# Fitting an antibody Fv to a winged helix-turn-helix protein

This site mixes hydrophobic helical surface with charged side chains and exposed loop backbone, so an antibody must bury carbon without stranding polar groups. The target is a winged helix-turn-helix domain-containing protein from Actinomycetes. All structures and binding outcomes here are computed, and none has been measured.

Target sequence: MRTKAPALFPVFRSGAVARILALLCLHPTEQYSLADISRLTDVPSGTVHREVSRLVGADILDETYVGRTRLVRMNRDHPAADPLTRLVEVVLGPATIIGEEFSQISGAVKVLIFGSWAARHHGEAGHQPHDVDVLVVGDVRRTEMYKAADRSQDRLGIDVNPTMRSLAEWEDGSDRLVSEIKARPWLDVTPALEET

Starting Fv: VH: QVQLQQSGPELVRPGVSVKISCKGSGYTFTDHNMHWVKQSHAKSLEWIGVFYPEEGETNYNQKFKGRATMTVDKSSSTAYMELARLTSEDSAIYYCARNLFFYIFIFSMAYWGQGTSVTVSS VL: DIVLTQSPASLAVSLGQRATISCRASESDSRYLKLNLNWFQQKPGQPPKLLISAASKRESGVPARFIGSGSGTDFSLNIHPVEEDDTAMYFCQQSFSTPKTFGGGTKLEIK

Modelled complex:
Amino acid sequence: MRTKAPALFPVFRSGAVARILALLCLHPTEQYSLADISRLTDVPSGTVHREVSRLVGADILDETYVGRTRLVRMNRDHPAADPLTRLVEVVLGPATIIGEEFSQISGAVKVLIFGSWAARHHGEAGHQPHDVDVLVVGDVRRTEMYKAADRSQDRLGIDVNPTMRSLAEWEDGSDRLVSEIKARPWLDVTPALEET
Amino acid sequence: QVQLQQSGPELVRPGVSVKISCKGSGYTFTDHNMHWVKQSHAKSLEWIGVFYPEEGETNYNQKFKGRATMTVDKSSSTAYMELARLTSEDSAIYYCARNLFFYIFIFSMAYWGQGTSVTVSS
Amino acid sequence: DIVLTQSPASLAVSLGQRATISCRASESDSRYLKLNLNWFQQKPGQPPKLLISAASKRESGVPARFIGSGSGTDFSLNIHPVEEDDTAMYFCQQSFSTPKTFGGGTKLEIK
């Protein structure tokens, strides 16, 4: 009988490595200082230094220097880059990928993940989810919502179940689905930072 | 459900140490970092530091470095914070707090213990 | 250290009206501060409760009348309409840079 939530990163040698790779694989055109990696992944700076140096030594990451600042990025030319990015997307990427794909829909104001996937990511014990339930809030066209779900599903390799509600329906809370979502964990995956 | 249960109130004399416990349940203890926060009677909140259970590392607020010692016992899913050489200014409520489940770039302290009151009196 | 300056220190608002709490960060150029700018509510005898993460992302279970906004170094929490249950201390907090820091707090009272 399970007494605590399953580990989220079982295929990586550590949660720290998983978080570092998630940052770099999901933002492959960006480069980061080690200090920024530490801040953006919540990994201690000593651990970032060791793991980044190991990955640079394996040619998985590229490094450059701007003055004394060491900057790293994903080495997209490495033979493992695409497979590793694919693994990261499937295991760690639903929030980022769903947020990106659904926020491109004209009229989308907010993108939420709910259901068992969101509960799992709030730390609730349970089985690994087989799908991701998505609510797009806004005045969106149904065909665009299904296209975003299809693109997300193709990238994630898991089922993406989209639903749409207006902003008024979301804020009002009298809608049955909205009230059920609000009674349980959910995650706002709308991109919060302008991408660099 | 995620819960953080702290040890009970402490009444101590100046110059001694106090060690506060925080037991985490309902989640995988090493997947989340544990923070410690002081709240003085003036209602101000001060971050003491963070323990990284997976890595076994710490980062202390400079104001508490050398007096605060954070440790964990992974087998009991319990974090500890010891504060040495107490003065009346250390009379406060001390909280443990755990970050949100990892979501790239967002690590807000979403889960808090009930608080441990420490009173330092002569 | 990133200093967070909250204003006002105390606020009395009539039921159903709008309360606005401001938080200014001492450092101006971090594009990542917004991702780690949080708002907490604390009622007497309780620990802080996370309301808003990433400046604007309302946490599960938080009513829609709590709206976080801002960017750069200037952030705000709006509460509209204010309800009786909103009587509490409110803190902004940043988790981007160590040491993590809190604003000085704002006491909200309902007239």
């Amino acid at each position: 009988m399970r007494t605590k939530a399953p580990a989220l990163f079982p295929v990586f040698r550590s949660g720290a490595v998983a978080r570092i790779l998630a940052l770099l694989c999901l933002h492959p055109t960006e480069q980061y200082s080690l200090a920024d990696i530490s801040r953006l992944t919540d990994v201690p700076s000593g651990t970032v230094h060791r793991e980044v140096s190991r990955l640079v030594g394996a040619d998985i990451l590229d490094e450059t220097y701007v003055g004394r600042t060491r900057l790293v990025r994903m080495n997209r030319d490495h033979p493992a880059a695409d497979p590793l990015t694919r693994l990261v997307e499937v295991v760690l990427g639903p929030a980022t990928i769903i947020g990106e794909e659904f926020s491109q829909i004209s009229g989308a104001v907010k993108v939420l993940i709910f259901g068992s996937w969101a509960a799992r990511h709030h730390g609730e014990a349970g089985h690994q989810p087989h799908d991701v339930d998505v609510l797009v809030v806004g005045d969106v066209r149904r065909t665009e919502m299904y296209k975003a779900a299809d693109r997300s599903q193709d990238r994630l390799g898991i089922d993406v179940n989209p639903t749409m509600r207006s902003l008024a329906e979301w804020e009002d809370g009298s809608d049955r689905l909205v009230s059920e979502i609000k009674a349980r964990p959910w995650l706002d995956v709308t991109p919060a930072l302008e991408e660099t | 459900q995620v819960q953080l249960q702290q040890s009970g109130p402490e009444l101590v004399r100046p110059g001694v140490s106090v060690k506060i416990s925080c037991k985490g349940s309902g989640y995988t203890f090493t997947d989340h970092n544990m923070h410690w926060v002081k709240q003085s009677h003036a209602k101000s909140l001060e971050w003491i530091g963070v323990f990284y259970p997976e890595e076994g590392e710490t980062n202390y607020n400079q104001k508490f470095k050398g007096r605060a010692t954070m440790t964990v016992d992974k087998s009991s899913s319990t974090a500890y914070m010891e504060l040495a050489r107490l003065t009346s200014e250390d009379s406060a409520i001390y909280y443990c707090a755990r970050n949100l489940f990892f979501y790239i770039f967002i690590f807000s302290m979403a889960y808090w213990g009930q608080g441990t009151s420490v009173t330092v009196s002569s | 250290d990133i200093v967070l300056t909250q204003s006002p220190a105390s606020l009395a608002v009539s039921l159903g009206q709008r309360a606005t709490i401001s938080c200014r960060a001492s450092e101006s150029d971090s594009r990542y501060l917004k991702l780690n700018l949080n708002w907490f509510q604390q009622k007497p005898g309780q620990p802080p409760k996370l309301l808003i993460s990433a400046a604007s992302k309302r946490e599960s279970g938080v009513p829609a009348r709590f709206i976080g906004s801002g960017s750069g170094t200037d952030f705000s929490l709006n509460i509209h309409p204010v309800e009786e249950d909103d009587t509490a201390m409110y803190f902004c907090q940043q988790s981007f840079s160590t040491p993590k820091t809190f604003g000085g707090g704002t006491k909200l009272e309902i007239k």

Binder residues are marked HC (heavy chain) or LC (light chain), and unmarked residues are the target's. Numbering is sequential along each chain. Each candidate is built on, and compared with, the best design so far, the incumbent.

## 1. HC Phe102Glu, LC Arg31Leu and LC Lys57Gly

HC Phe102 in CDR-H3 packs against Phe9 and Arg19, while LC Arg31 in CDR-L1 only grazes the target. LC Lys57 in CDR-L2 forms a salt bridge with Asp188 and hydrogen-bonds to the backbone of Asp188 and Thr190.

Predicted affinity falls sharply, and the starting design stays. The Fv adopts a different pose, with LC Leu31 against Thr96 and Val189 but the other new residues making only glancing contact. Either lost anchor could be responsible.

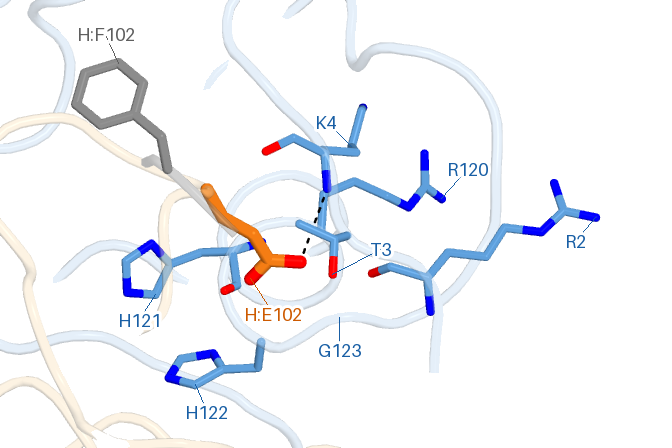
HC Phe102Glu near Arg2, Lys4, Arg120 and His121, with the old binder laid onto the new pose (old side chain gray, new orange, target blue). In every panel, a dashed line is a polar contact in that particular model; the text counts only contacts that most of the models share.

## 2. LC Ser30Asn and LC Arg58Ser

LC Ser30 has no steady contact. LC Arg58 pairs with Glu171 but also sits close to positively charged Lys110.

The modelled interface improves, making this the incumbent. LC Asn30 hydrogen-bonds to Asp36, and LC Ser58 merely brushes Trp186 and Asp188. The new bond, relief of charge repulsion, or both may outweigh the lost salt bridge.

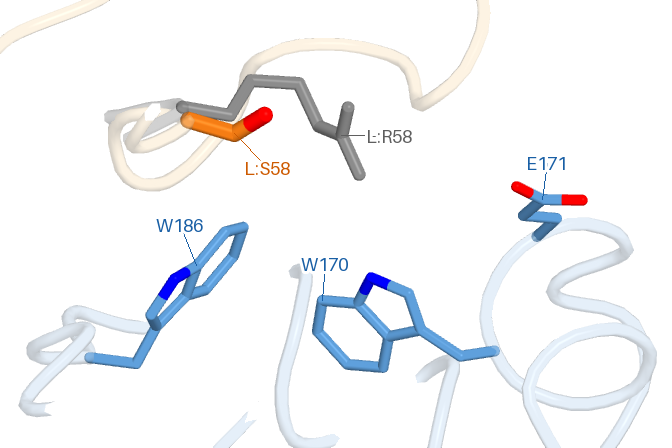
LC Arg58Ser beside Trp170, Glu171 and Trp186.

## 3. HC Tyr52Val and HC Leu100Tyr

HC Tyr52 in CDR-H2 rests on Pro44, and HC Leu100 scarcely reaches His122.

This candidate scores far below the incumbent and is dropped. It has no reliable pose, so the cause is uncertain: valine may lose the ring-on-proline packing, or the added tyrosine may crowd CDR-H3.

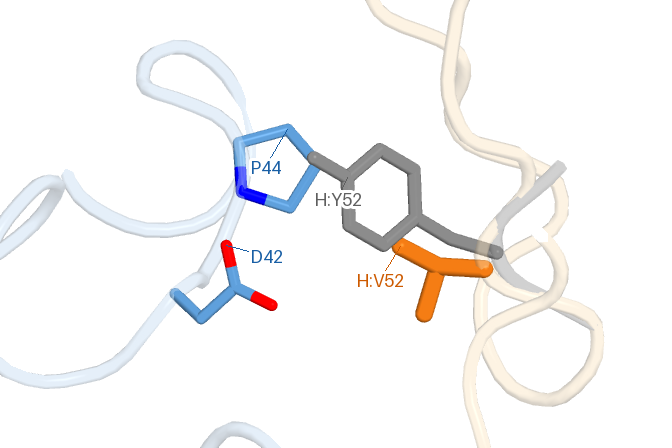
HC Tyr52Val beside Asp42 and Pro44.

## 4. LC Tyr32Leu

LC Tyr32 lies against Asp36, Leu40, Leu193 and the target's own Tyr32.

The mutation is predicted to boost binding and is kept. Leucine touches only Asp36 and Leu40, but HC Phe102 gains Leu92 and HC Phe107 gains Arg19. The smaller side chain may let CDR-H3 settle more closely.

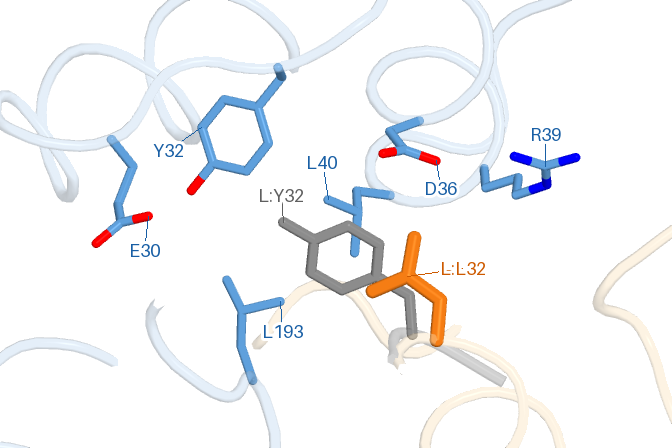
LC Tyr32Leu among target residues Tyr32, Asp36, Leu40 and Leu193.

## 5. LC Asn36Tyr

LC Asn36, at the end of CDR-L1, has no consistent partner on the target.

The candidate is a poorer predicted binder, so the incumbent stands. Tyrosine packs against Arg39 and hydrogen-bonds to its backbone, but HC Tyr103 leaves Leu187 and Val189, and HC Phe107 leaves Arg19. The local gain seems to cost packing elsewhere.

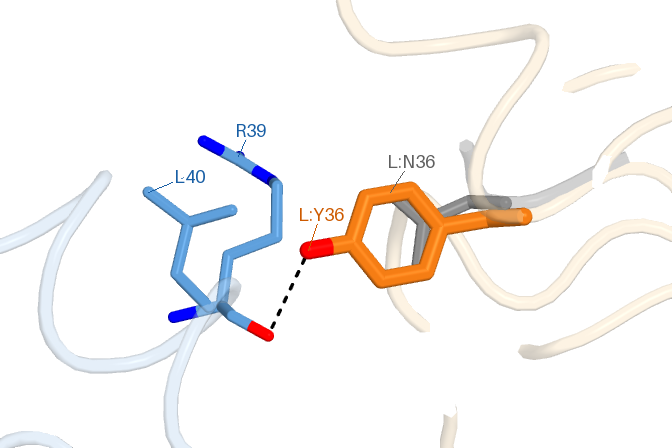
LC Asn36Tyr beside Arg39 and Leu40.

## 6. LC Lys57Leu

LC Lys57 still holds the Asp188 salt bridge and the backbone hydrogen bonds to Asp188 and Thr190.

The modelled interface deteriorates badly, and lysine stays. Leucine lies against both residues but can make none of those polar interactions, probably leaving the loop's backbone groups covered and unsatisfied.

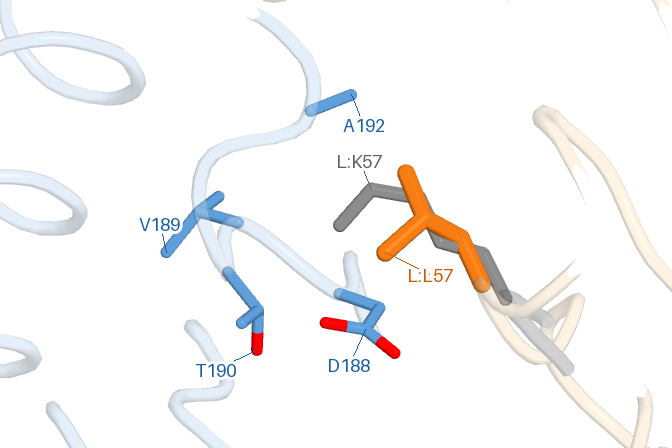
LC Lys57Leu beside Asp188, Val189, Thr190 and Ala192.

## 7. LC Leu35Asn

LC Leu35 covers Ala192 and Leu193, near the target's C-terminus.

Predicted affinity falls steeply, and the mutation is discarded. Asparagine hardly reaches Ala192, and a new salt bridge from LC Lys34 to Glu195 does not compensate. An amide is likely a poor partner for this aliphatic patch.

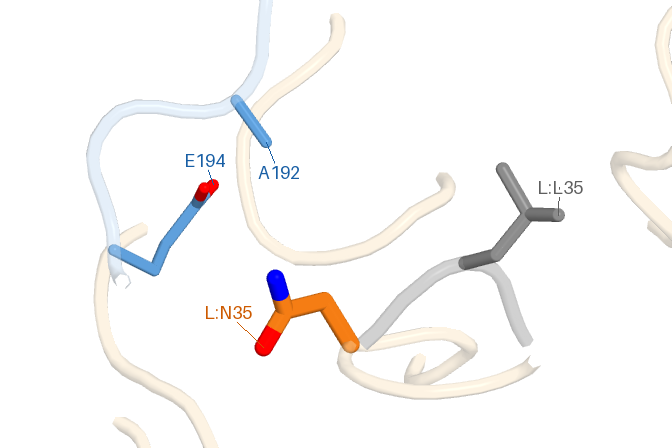
LC Leu35Asn near Ala192 and Glu194, with the old binder laid onto the new pose.

## 8. HC Phe105Asp

HC Phe105 sits against Ala22, Leu23, His27 and Leu40, a largely hydrophobic surface.

The change is predicted to diminish binding greatly and is rejected. Aspartate finds no stable contact, the pose shifts, and neighbouring HC Tyr103, HC Ile104 and HC Phe107 all lose packing. Burying a carboxylate here would be costly, and the ring probably also steadied the loop.

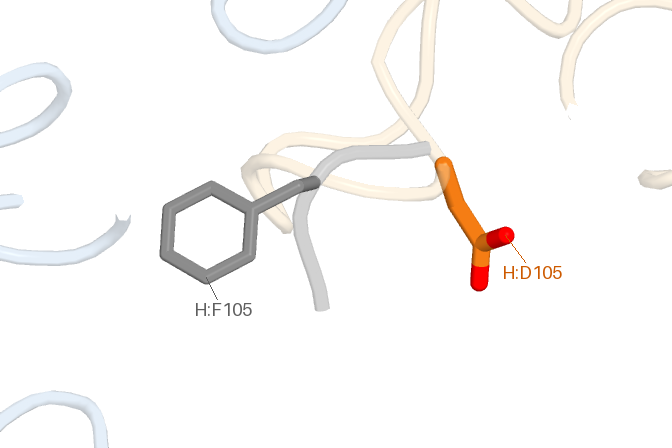
HC Phe105Asp, with the old binder laid onto the new pose and no target residue close enough to draw.

## 9. HC Tyr103Ser and LC Phe96Arg

HC Tyr103 contacts Ala95, Leu187 and Val189. LC Phe96 in CDR-L3 packs against Arg39 and hydrogen-bonds to it through its own backbone.

This is a much poorer predicted binder, and the incumbent remains. No dependable pose emerges. Serine removes hydrophobic bulk and arginine would face another arginine, so either could be at fault.

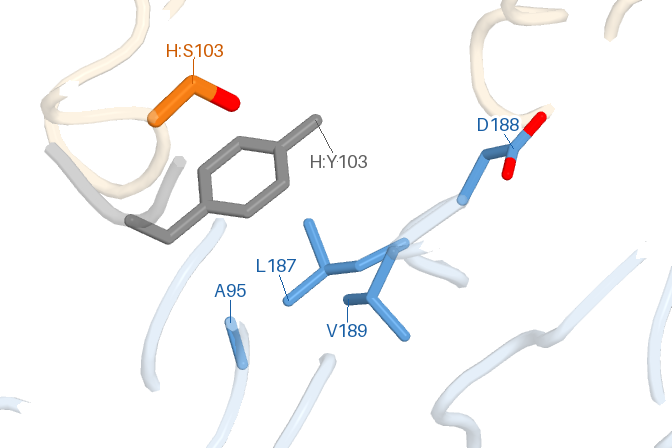
HC Tyr103Ser beside Ala95, Leu187 and Val189.

## 10. HC Phe101Pro, LC Asn36Tyr and LC Lys57Asn

HC Phe101 touches His121, His122 and Gly123. LC Asn36 remains unengaged, and LC Lys57 grips Asp188 and Thr190.

Predicted affinity rises, and all three mutations carry forward. Proline retains only His121, while LC Tyr36 packs against Arg39 and now hydrogen-bonds to the Leu40 backbone. LC Asn57 gives up the salt bridge but keeps both backbone bonds, and LC Ser56 and LC Ser58 gain hydrogen bonds to Lys110.

Set beside leucine, asparagine suggests that hydrogen bonding matters more than charge at LC position 57. No single mutation can take the credit, particularly as LC Asn36Tyr alone scores below its parent.

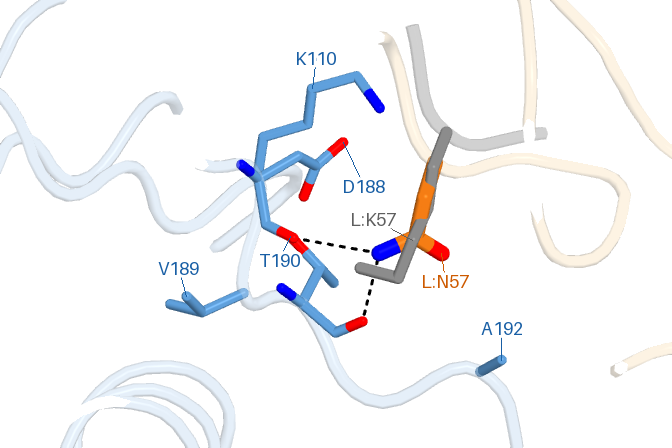
LC Lys57Asn beside Lys110, Asp188, Thr190 and Ala192.

## 11. HC Phe102Tyr, LC Leu35Phe and LC Tyr36Leu

HC Phe102 packs against Arg19 and Leu92, with a backbone hydrogen bond to His121. LC Leu35 covers Ala192 and Leu193, and LC Tyr36 engages Arg39 and Leu40.

The candidate scores well below the incumbent and is set aside. HC Tyr102 touches Ala5 instead, perhaps because its hydroxyl does not fit the old site. LC Phe35 keeps both partners, while LC Leu36 loses the Leu40 bond. Their separate costs are unresolved.

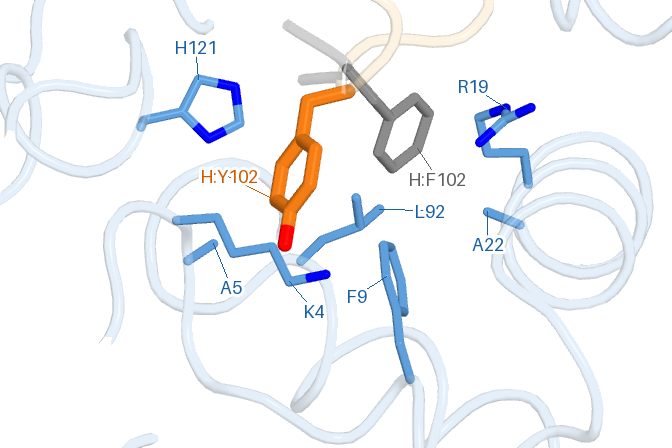
HC Phe102Tyr among Ala5, Phe9, Arg19, Leu92 and His121.

## 12. HC Phe107Ser, LC Ser60Asp and LC Phe96Thr

HC Phe107 spans Arg19, Thr41 and Asp42. LC Ser60 lies against Trp186 and hydrogen-bonds to its backbone, while LC Phe96 rests on Arg39.

Together these are predicted to diminish binding severely, so none is kept. The pose is too uncertain to assign contacts, though losing two rings while adding a charge beside Trp186 is a plausible cause.

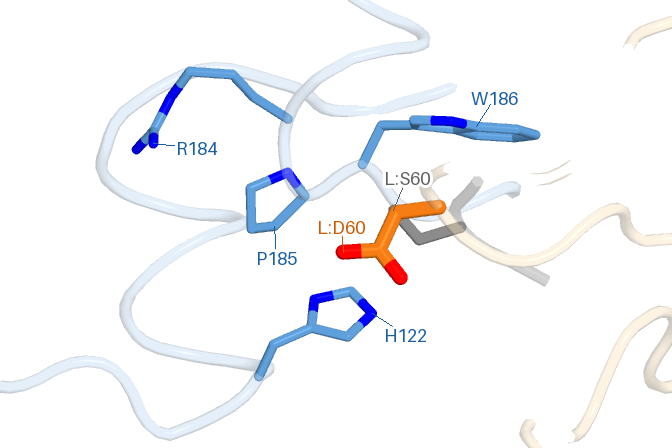
LC Ser60Asp beside His122, Arg184, Pro185 and Trp186.

## 13. HC Phe107Leu and LC Ser58Thr

HC Phe107 again bridges Arg19, Thr41 and Asp42, and LC Ser58 hydrogen-bonds to Lys110 and Asp188.

The modelled interface deteriorates, leaving the incumbent in place. Threonine preserves both bonds, but leucine misses Arg19, and HC Asn99 loses its bond to Asp42. The missing ring is the likelier cause, although it is not tested alone.

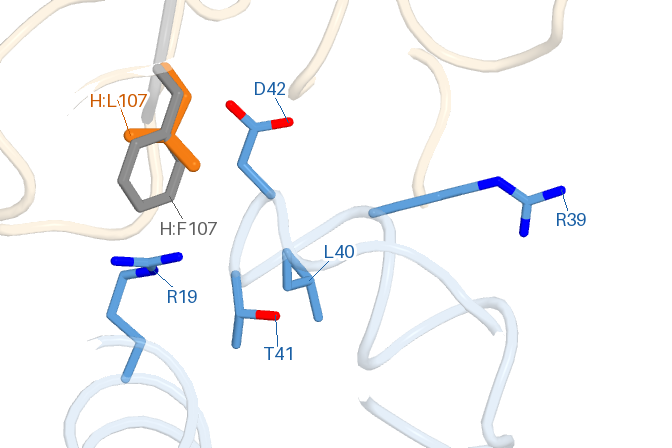
HC Phe107Leu beside Arg19, Thr41 and Asp42.

## 14. LC Tyr36His and LC Ser60Val

LC Tyr36 and LC Ser60 hydrogen-bond to the backbone of Leu40 and Trp186, respectively.

Predicted affinity falls a long way, and both are rejected. Histidine still meets Arg39 and valine Trp186, but both hydrogen bonds vanish, as does the one from HC Asn99 to Asp42. Packing alone apparently cannot replace them.

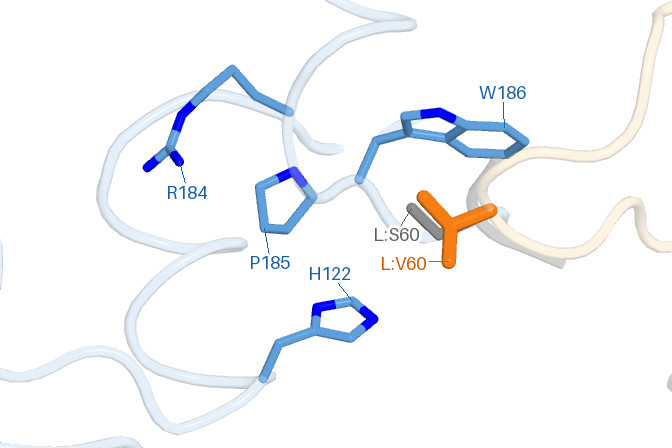
LC Ser60Val beside His122, Pro185 and Trp186.

## What the target asks of a binder

Candidate 10 is the best overall, a far better predicted binder than the start, with a confidently modelled interface. It carries HC Phe101Pro and LC Ser30Asn, Tyr32Leu, Asn36Tyr, Lys57Asn and Arg58Ser.

Final Fv: VH: QVQLQQSGPELVRPGVSVKISCKGSGYTFTDHNMHWVKQSHAKSLEWIGVFYPEEGETNYNQKFKGRATMTVDKSSSTAYMELARLTSEDSAIYYCARNLPFYIFIFSMAYWGQGTSVTVSS VL: DIVLTQSPASLAVSLGQRATISCRASESDNRLLKLYLNWFQQKPGQPPKLLISAASNSESGVPARFIGSGSGTDFSLNIHPVEEDDTAMYFCQQSFSTPKTFGGGTKLEIK

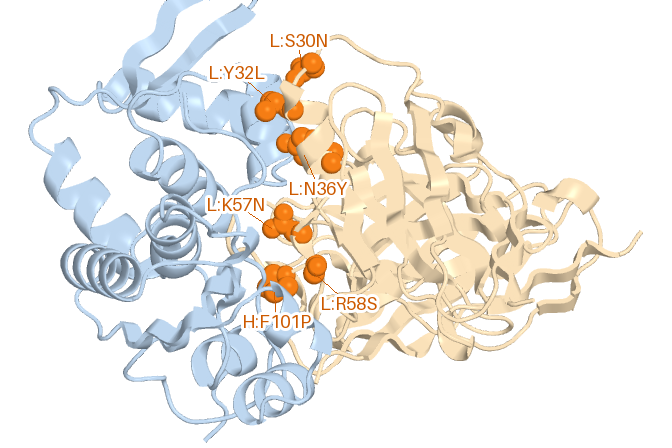
The final complex, with the target pale blue, the binder pale orange and side chains that differ from the start as orange spheres.

The predictions favor an aromatic CDR-H3, with HC Phe105 on the surface around Leu23 and Leu40, and LC Leu35 covering Ala192 and Leu193. HC Phe102, HC Tyr103, HC Phe107, HC Tyr52 and LC Phe96 also look worth keeping, though each changes only alongside other mutations. At LC position 32, leucine is preferred to tyrosine.

Around that core, they favor side chains that hydrogen-bond to target backbone: LC Asn57 to Asp188 and Thr190, LC Ser60 to Trp186 and, in the final combination, LC Tyr36 to Leu40. A small, neutral hydroxyl at LC position 58 suits Lys110. HC Asn33 and HC Asn99 at Asp42, and HC Glu57 at Arg50, supply further polar contacts but are never varied.

The modelled outcomes argue against charged or polar replacements on the hydrophobic patches, and against nonpolar replacements for the side chains that satisfy the target's exposed backbone.